# Tuning a minibinder against Pmob_0702

The binder covered a helix, a neighbouring strand edge, nearby loops and the C-terminal tail of Pmob_0702, a UPF0102 protein from Petrotoga mobilis. This surface mixes hydrophobic side chains with lysines and arginines. All structures and effects on binding here were computational predictions, and none was measured.

Target sequence: MNTKGKVYEDKAVSFFLNRDYRIIARNFSYRHGEIDIIALKNKILHLIEVKGGKETFGDPAFRVNSRKLKKIMKVGNYFIATHPKLEFDEIQIDVISVTNDGVINYYPAQRL

Starting 73-residue binder: MFYVNLSKEEFILLVEALKEAGVFDYDDDLSSDALKAVIAVLKAKEKTSKNKKKKKIYARLIEIMEELLEEEQ

Structure prediction before any mutation:
């Protein structure tokens, strides 16, 4: 992850910490897939993608396509297998965007 | 339109269906043919399941996969 990506991710992590999310992992990788932030709150495991940079996030269609779904399923399955004691009831795929000006938009539970 | 918030059981059953369809372990994207294979596995599981809760899960997973197939076509 480049230096600008780290700044956006750090801001995203602070956003979740300030809202009582427990950060379980950052940049969790398996094979050719990666989940930027894995967080837990209220028995919901959040698999979070961080998007940063230009203000292009007016479209609610940060949709999960088949490529993204398969990547998340592979990496998420590996995460679950390597964290057998972690208790949760639901898995949710989220997007959080961070603009260059530091504006944060959180999109819980992405659409297909 | 479906939001991706799956119960832990739904997630596990979807992974199992991808594995049974032979499309989980490869790095390739889910093609239209791959999605059709996963849907076929899920439909067979729904049909033969004796567990009412699992049947509902398979039905929901089928709807999700069919939505993805429509977007790919």
């Amino acid at each position: 992850m480049n230096t600008k990506g780290k700044v956006y991710e750090d801001k995203a992590v602070s956003f979740f910490l300030n809202r009582d999310y427990r950060i379980i992992a950052r940049n969790f990788s398996y094979r050719h897939g990666e989940i930027d932030i894995i967080a837990l709150k209220n028995k919901i495991l959040h698999l979070i993608e961080v998007k940063g940079g230009k203000e292009t996030f007016g479209d609610p269609a940060f949709r999960v396509n088949s490529r993204k779904l398969k990547k998340i399923m592979k990496v998420g399955n590996y995460f679950i297998a390597t964290h057998p004691k972690l208790e949760f009831d639901e898995i949710q795929i989220d997007v959080i965007s961070v603009t260059n000006d530091g504006v944060i938009n959180y999109y819980p539970a992405q659409r297909l | 339109m479906f939001y991706v918030n799956l119960s832990k059981e739904e997630f596990i059953l979807l992974v199992e269906a991808l594995k049974e369809a032979g499309v989980f372990d490869y790095d390739d994207d889910l093609s239209s043919d791959a999605l059709k294979a996963v849907i076929a596995v899920l439909k067979a599981k729904e049909k033969t399941s004796k567990n009412k809760k699992k049947k509902k899960i398979y039905a929901r997973l089928i709807e999700i996969m069919e939505e993805l197939l429509e977007e790919e076509q």

Each trial changed binder residues in the current lead, initially the starting design.

## 1. Y3A+V4L

In the binder's N-terminal loop, Tyr3 lay against target Ala109 and Arg111, and Val4 against Val64, Ile93 and Leu112. Predicted affinity was slightly higher, making this the current lead. Ala3 only grazed the target, while Leu4 still met target Val64 and Ile93, perhaps filling that hydrophobic patch better.

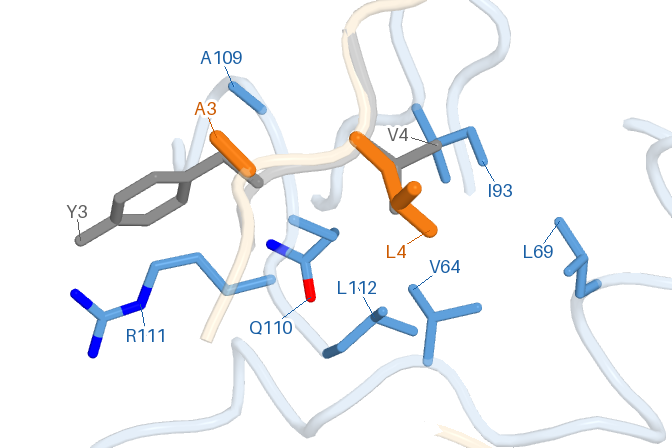
Y3A+V4L near target Val64, Ile93 and Arg111, with old side chains gray, new ones orange and target residues blue. Here and below, any dashes link polar atoms that lie close in one sampled model; a bond that most other predictions lack is treated as absent in the text.

## 2. A3W+E67G

Ala3 skimmed the target's tail, and Glu67, in the binder's third helix, touched target Leu112. The prediction was about level, so neither change was kept. Trp3 reached a broad patch including target Phe62, Val64 and Tyr107, while Gly67 lost contact. Gains and losses may have cancelled.

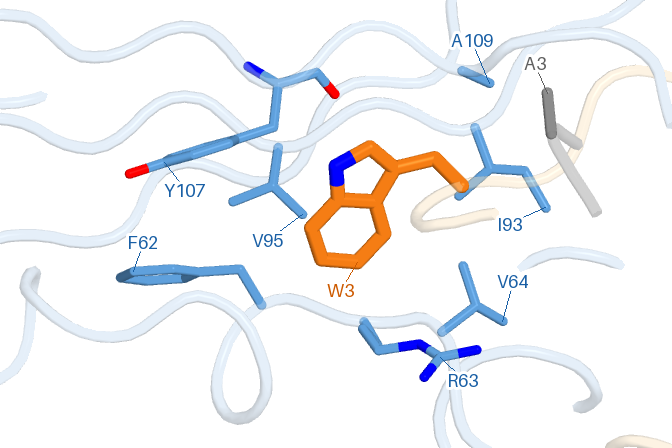
A3W near target Phe62, Val64 and Tyr107, with the old binder overlaid on the new pose.

## 3. F2I+L14I+D29Y

Phe2 rested on target Leu112, first-helix Leu14 met target Met73, and loop residue Asp29 formed a salt bridge with target Arg67. The variant underperformed in silico and was dropped. Ile2 kept only its backbone hydrogen bond, Tyr29 lost the salt bridge, and packing around target Met73 thinned. Any of these could have contributed.

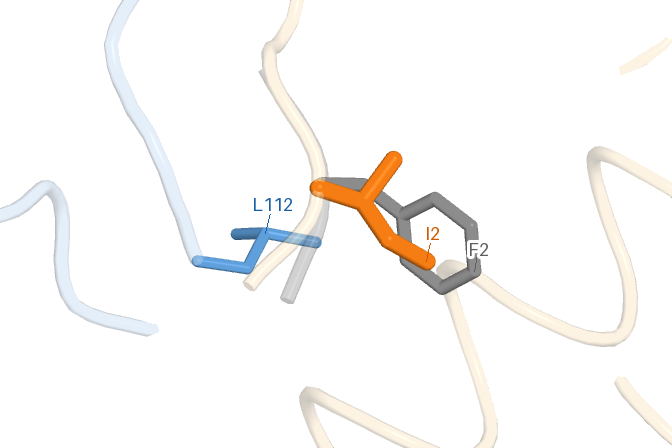
F2I beside target Leu112.

## 4. F2E+F24L

Phe2 held target Leu112, while loop residue Phe24 covered target Met73, Lys74 and Asn77. Predicted affinity hardly moved, and the current lead stayed. Glu2's backbone bonded to target Val64 instead. Leu24 still touched target Met73 and Lys74, suggesting that a smaller hydrophobe could serve.

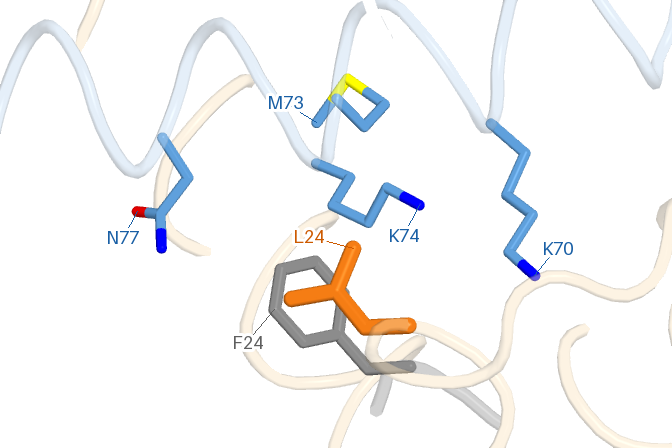
F24L beside target Met73, Lys74 and Asn77.

## 5. M1D+F24Q

Met1 leaned on target Arg111, and Phe24 on the target helix. The modelled interaction got weaker, and the pair was discarded. Asp1 formed a salt bridge with target Arg63, but Gln24 made no lasting contact and its loop lost hydrogen bonds to target Lys70 and His32. Removing a hydrophobic anchor probably loosened the loop.

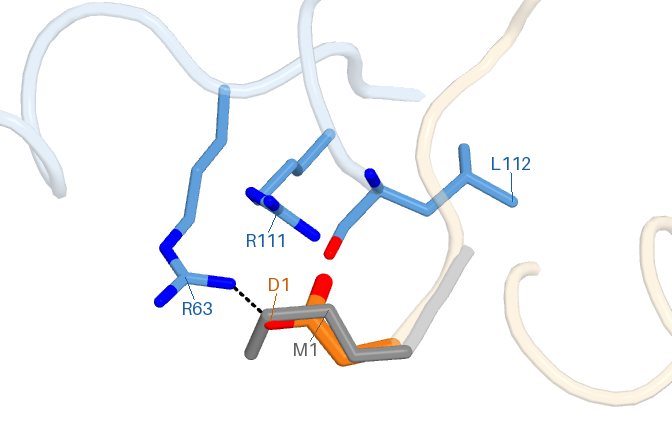
M1D near target Arg63, Arg111 and Leu112.

## 6. K8V+F24Y

First-helix Lys8 touched target Phe88 and bonded to Asp89 through the backbone; Phe24 sat over target Met73. This pair came out behind in the prediction and was dropped. Val8 preserved the old contacts, whereas Tyr24 hydrogen-bonded to target Asn77 and left Met73. Its hydroxyl may have drawn the ring off its nonpolar seat.

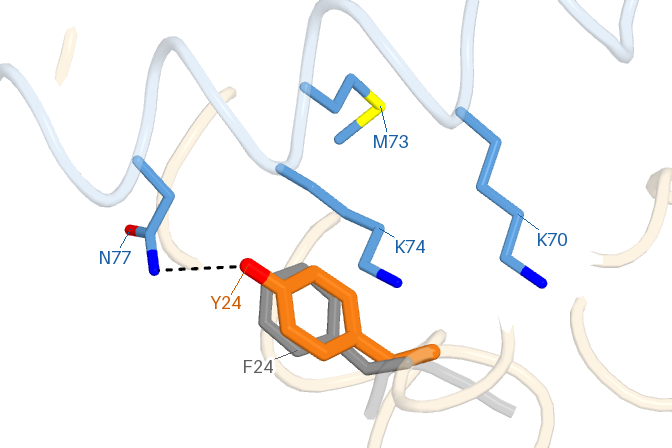
F24Y beside target Met73, Lys74 and Asn77.

## 7. A3Y+I12V

Ala3 brushed the target's tail, and first-helix Ile12 had no consistent contact. Computed binding was essentially unchanged, so the current lead stood. Tyr3 regained target Arg111 to no evident benefit, hinting that V4L had mattered more than Y3A in trial 1.

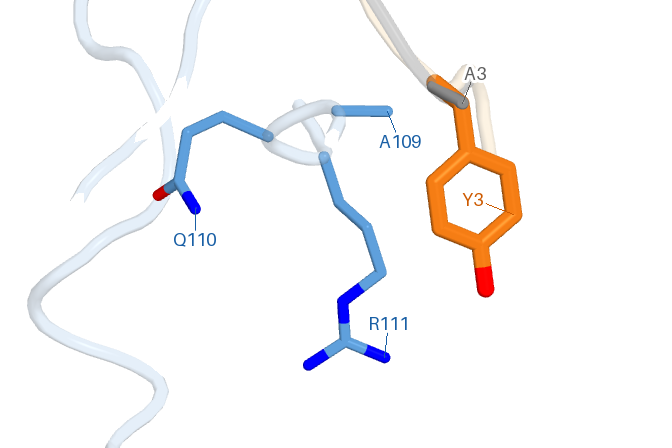
A3Y near target Ala109, Gln110 and Arg111.

## 8. L6F+Y26S+E71Q

Strand residue Leu6 paired backbones with target Ile91, loop residue Tyr26 offered its backbone to target Lys70 and Lys74, and third-helix Glu71 grazed target Arg63. The combination outperformed in silico and became the current lead. Those backbone bonds survived, Ser26 added a side-chain hydrogen bond to target Lys70, and Gln71 stayed peripheral. The new bond or Phe6's greater bulk may have helped, though neither was isolated.

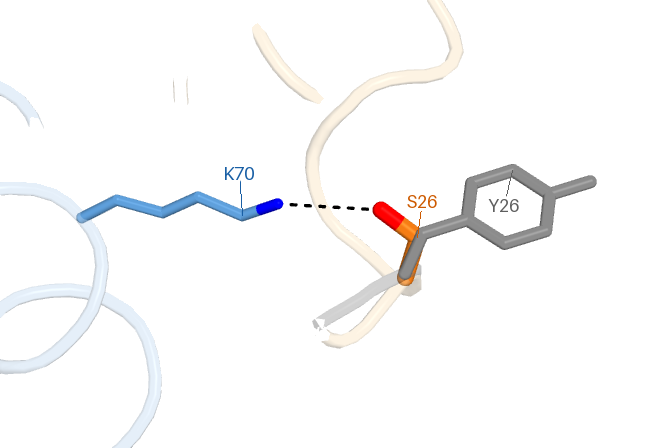
Y26S beside target Lys70.

## 9. N5Y+F6Q

On the binder's strand, Asn5 touched target Gln92 and Phe6 paired with target Ile91. Predicted affinity was far lower, and both changes were rejected. Tyr5 hydrogen-bonded to target Gln92 and Gln6 kept its pairing, but binder Leu4 lost target Val64 and Ile93. Polar glutamine or bulky tyrosine plausibly unsettled this stretch.

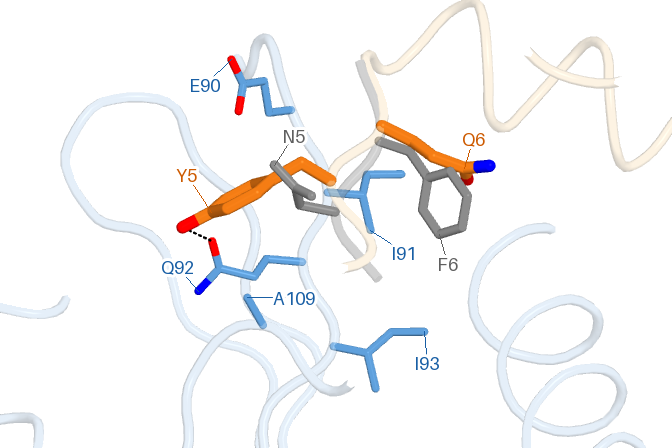
N5Y+F6Q along target Ile91, Gln92 and Ile93.

## 10. D29Y+E67M

Asp29 paired its charge with target Arg67, and Glu67 met target Leu112. The variant roughly tied in the prediction and was not adopted. Tyr29 lay against target Arg67 and hydrogen-bonded to it, possibly compensating for the salt bridge, while Met67 maintained the tail contact.

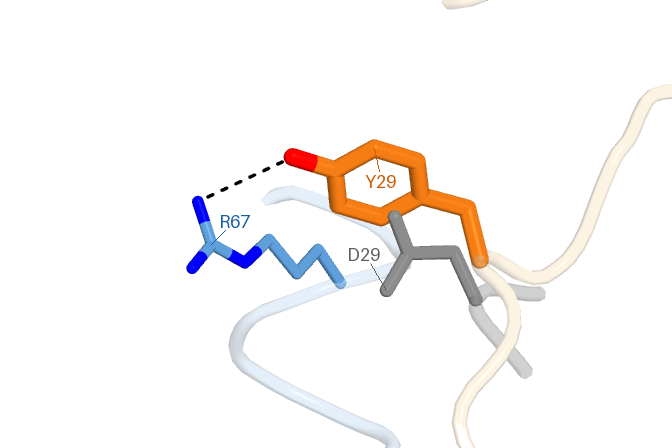
D29Y beside target Arg67.

## 11. M1I+L14V

Met1 shared a backbone bond with target Leu112, and Leu14 touched target Met73. The modelled interaction held steady, leaving the current lead in place. Ile1 settled against target Arg111, and Val14 still reached the methionine, so a shorter hydrophobe apparently sufficed.

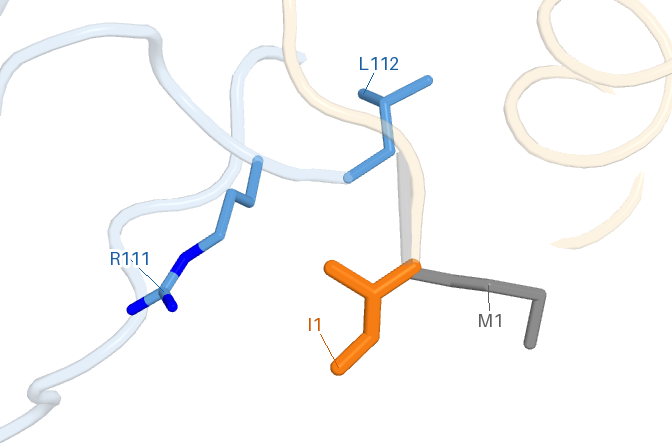
M1I near target Arg111 and Leu112.

## 12. F24L+S49A

Phe24 spanned target Met73, Lys74 and Asn77, while loop residue Ser49 had no regular target partner. Predicted affinity stayed similar, and neither change was carried forward. Leu24 again retained target Met73 and Lys74, suggesting that hydrophobicity mattered more than aromaticity.

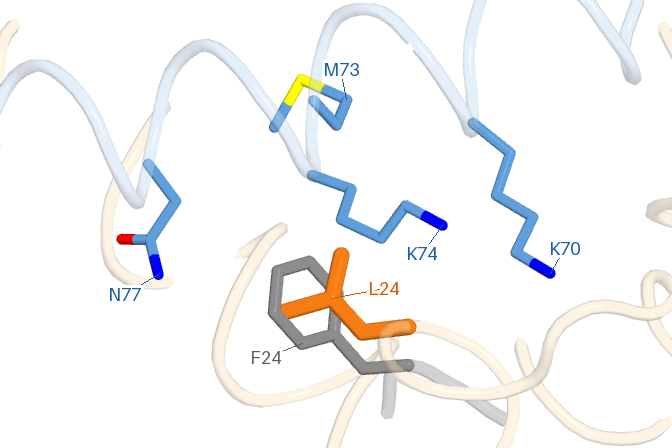
F24L near target Lys70, Met73, Lys74 and Asn77.

## 13. M1G+F2P

Met1 and Phe2 both made backbone bonds to target Leu112. Replacing them was predicted to boost binding, and this became the current lead. Gly1's backbone bonded to target Arg111, while Pro2 kept its bond to target Leu112 and nestled against it. Proline's rigidity may have steadied the terminus, although glycine could share the credit.

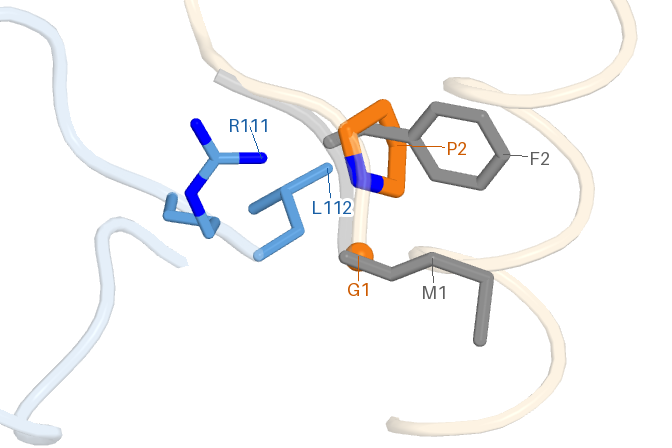
M1G+F2P beside target Arg111 and Leu112.

## 14. N5D+N51T

Asn5 contacted target Gln92, and loop residue Asn51 had no stable contact. The result was neutral in silico, so the current lead remained. Asp5 touched target Ala109 instead, implying that the glutamine contact was dispensable.

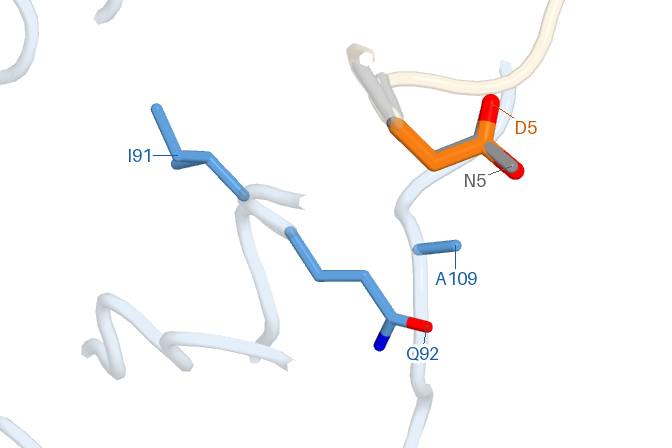
N5D near target Ile91, Gln92 and Ala109.

## 15. F6M+V15K+Q71D

Phe6 paired with target Ile91, first-helix Val15 touched target Asn77, and Gln71 skimmed target Arg63, Val64 and Leu112. The set was predicted to diminish binding and was discarded. Met6 and Lys15 kept those contacts and Asp71 gained a salt bridge to target Arg63, but binder Leu4 and Lys8 lost hydrogen bonds to the target backbone. Losing the ring, or putting a charge near hydrophobic packing, may have disturbed the fit.

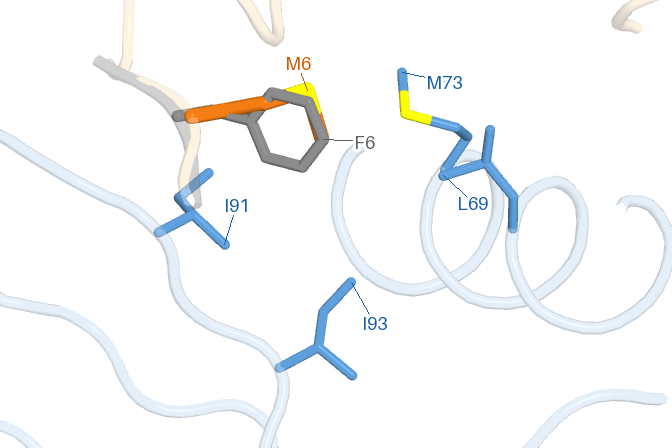
F6M near target Leu69, Met73, Ile91 and Ile93.

## 16. V15A+E70K

Val15 rested against target Asn77, while third-helix Glu70 lacked a persistent contact. The modelled interaction got weaker, so neither change was kept. Ala15 still reached target Asn77, but binder Phe24 no longer did. Alanine may have supported its neighbours less well, or the charge reversal may have suited this basic surface poorly.

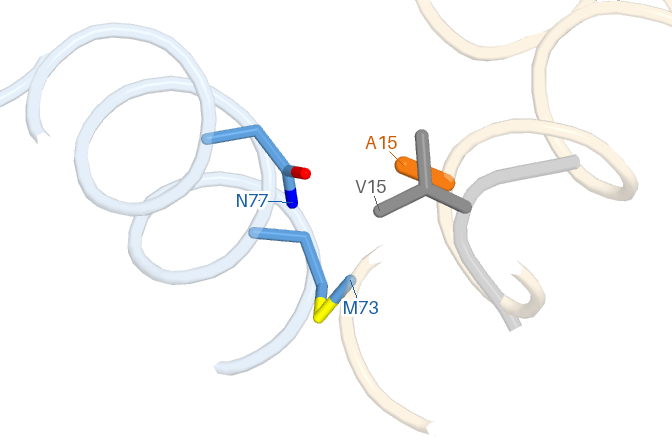
V15A beside target Met73 and Asn77.

## The final design and what the target wants

The best design came from trial 13 and carried M1G+F2P+Y3A+V4L+L6F+Y26S+E71Q. It came out far ahead of the start in the prediction, with a confidently modelled interface.

Final sequence: GPALNFSKEEFILLVEALKEAGVFDSDDDLSSDALKAVIAVLKAKEKTSKNKKKKKIYARLIEIMEELLEQEQ

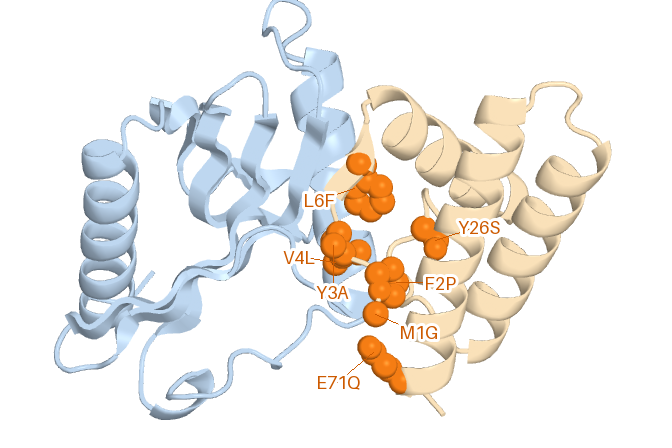
The final complex, with the target pale blue, the binder pale orange and changed side chains as orange spheres.

The predictions favored a hydrophobic centre, with binder Phe11, Leu14, Leu18 and Phe24 around target Met73, although positions 11 and 18 were never varied. Binder position 24 accepted phenylalanine or leucine, and valine fared best at 15. Along the target's strand and tail, they favored backbone pairing, with binder Gly1 and Pro2 followed by hydrophobic Leu4 and Phe6. Around this centre, a polar loop containing binder Ser26 and Asp27 engaged target Lys70, Lys74 and Arg31.

The predictions argued against polar side chains at binder position 24, lysine or alanine at 15, and especially N5Y+F6Q, with the caveat that every change was tested alongside others. New salt bridges at the rim did not rescue designs that lost central packing or strand pairing.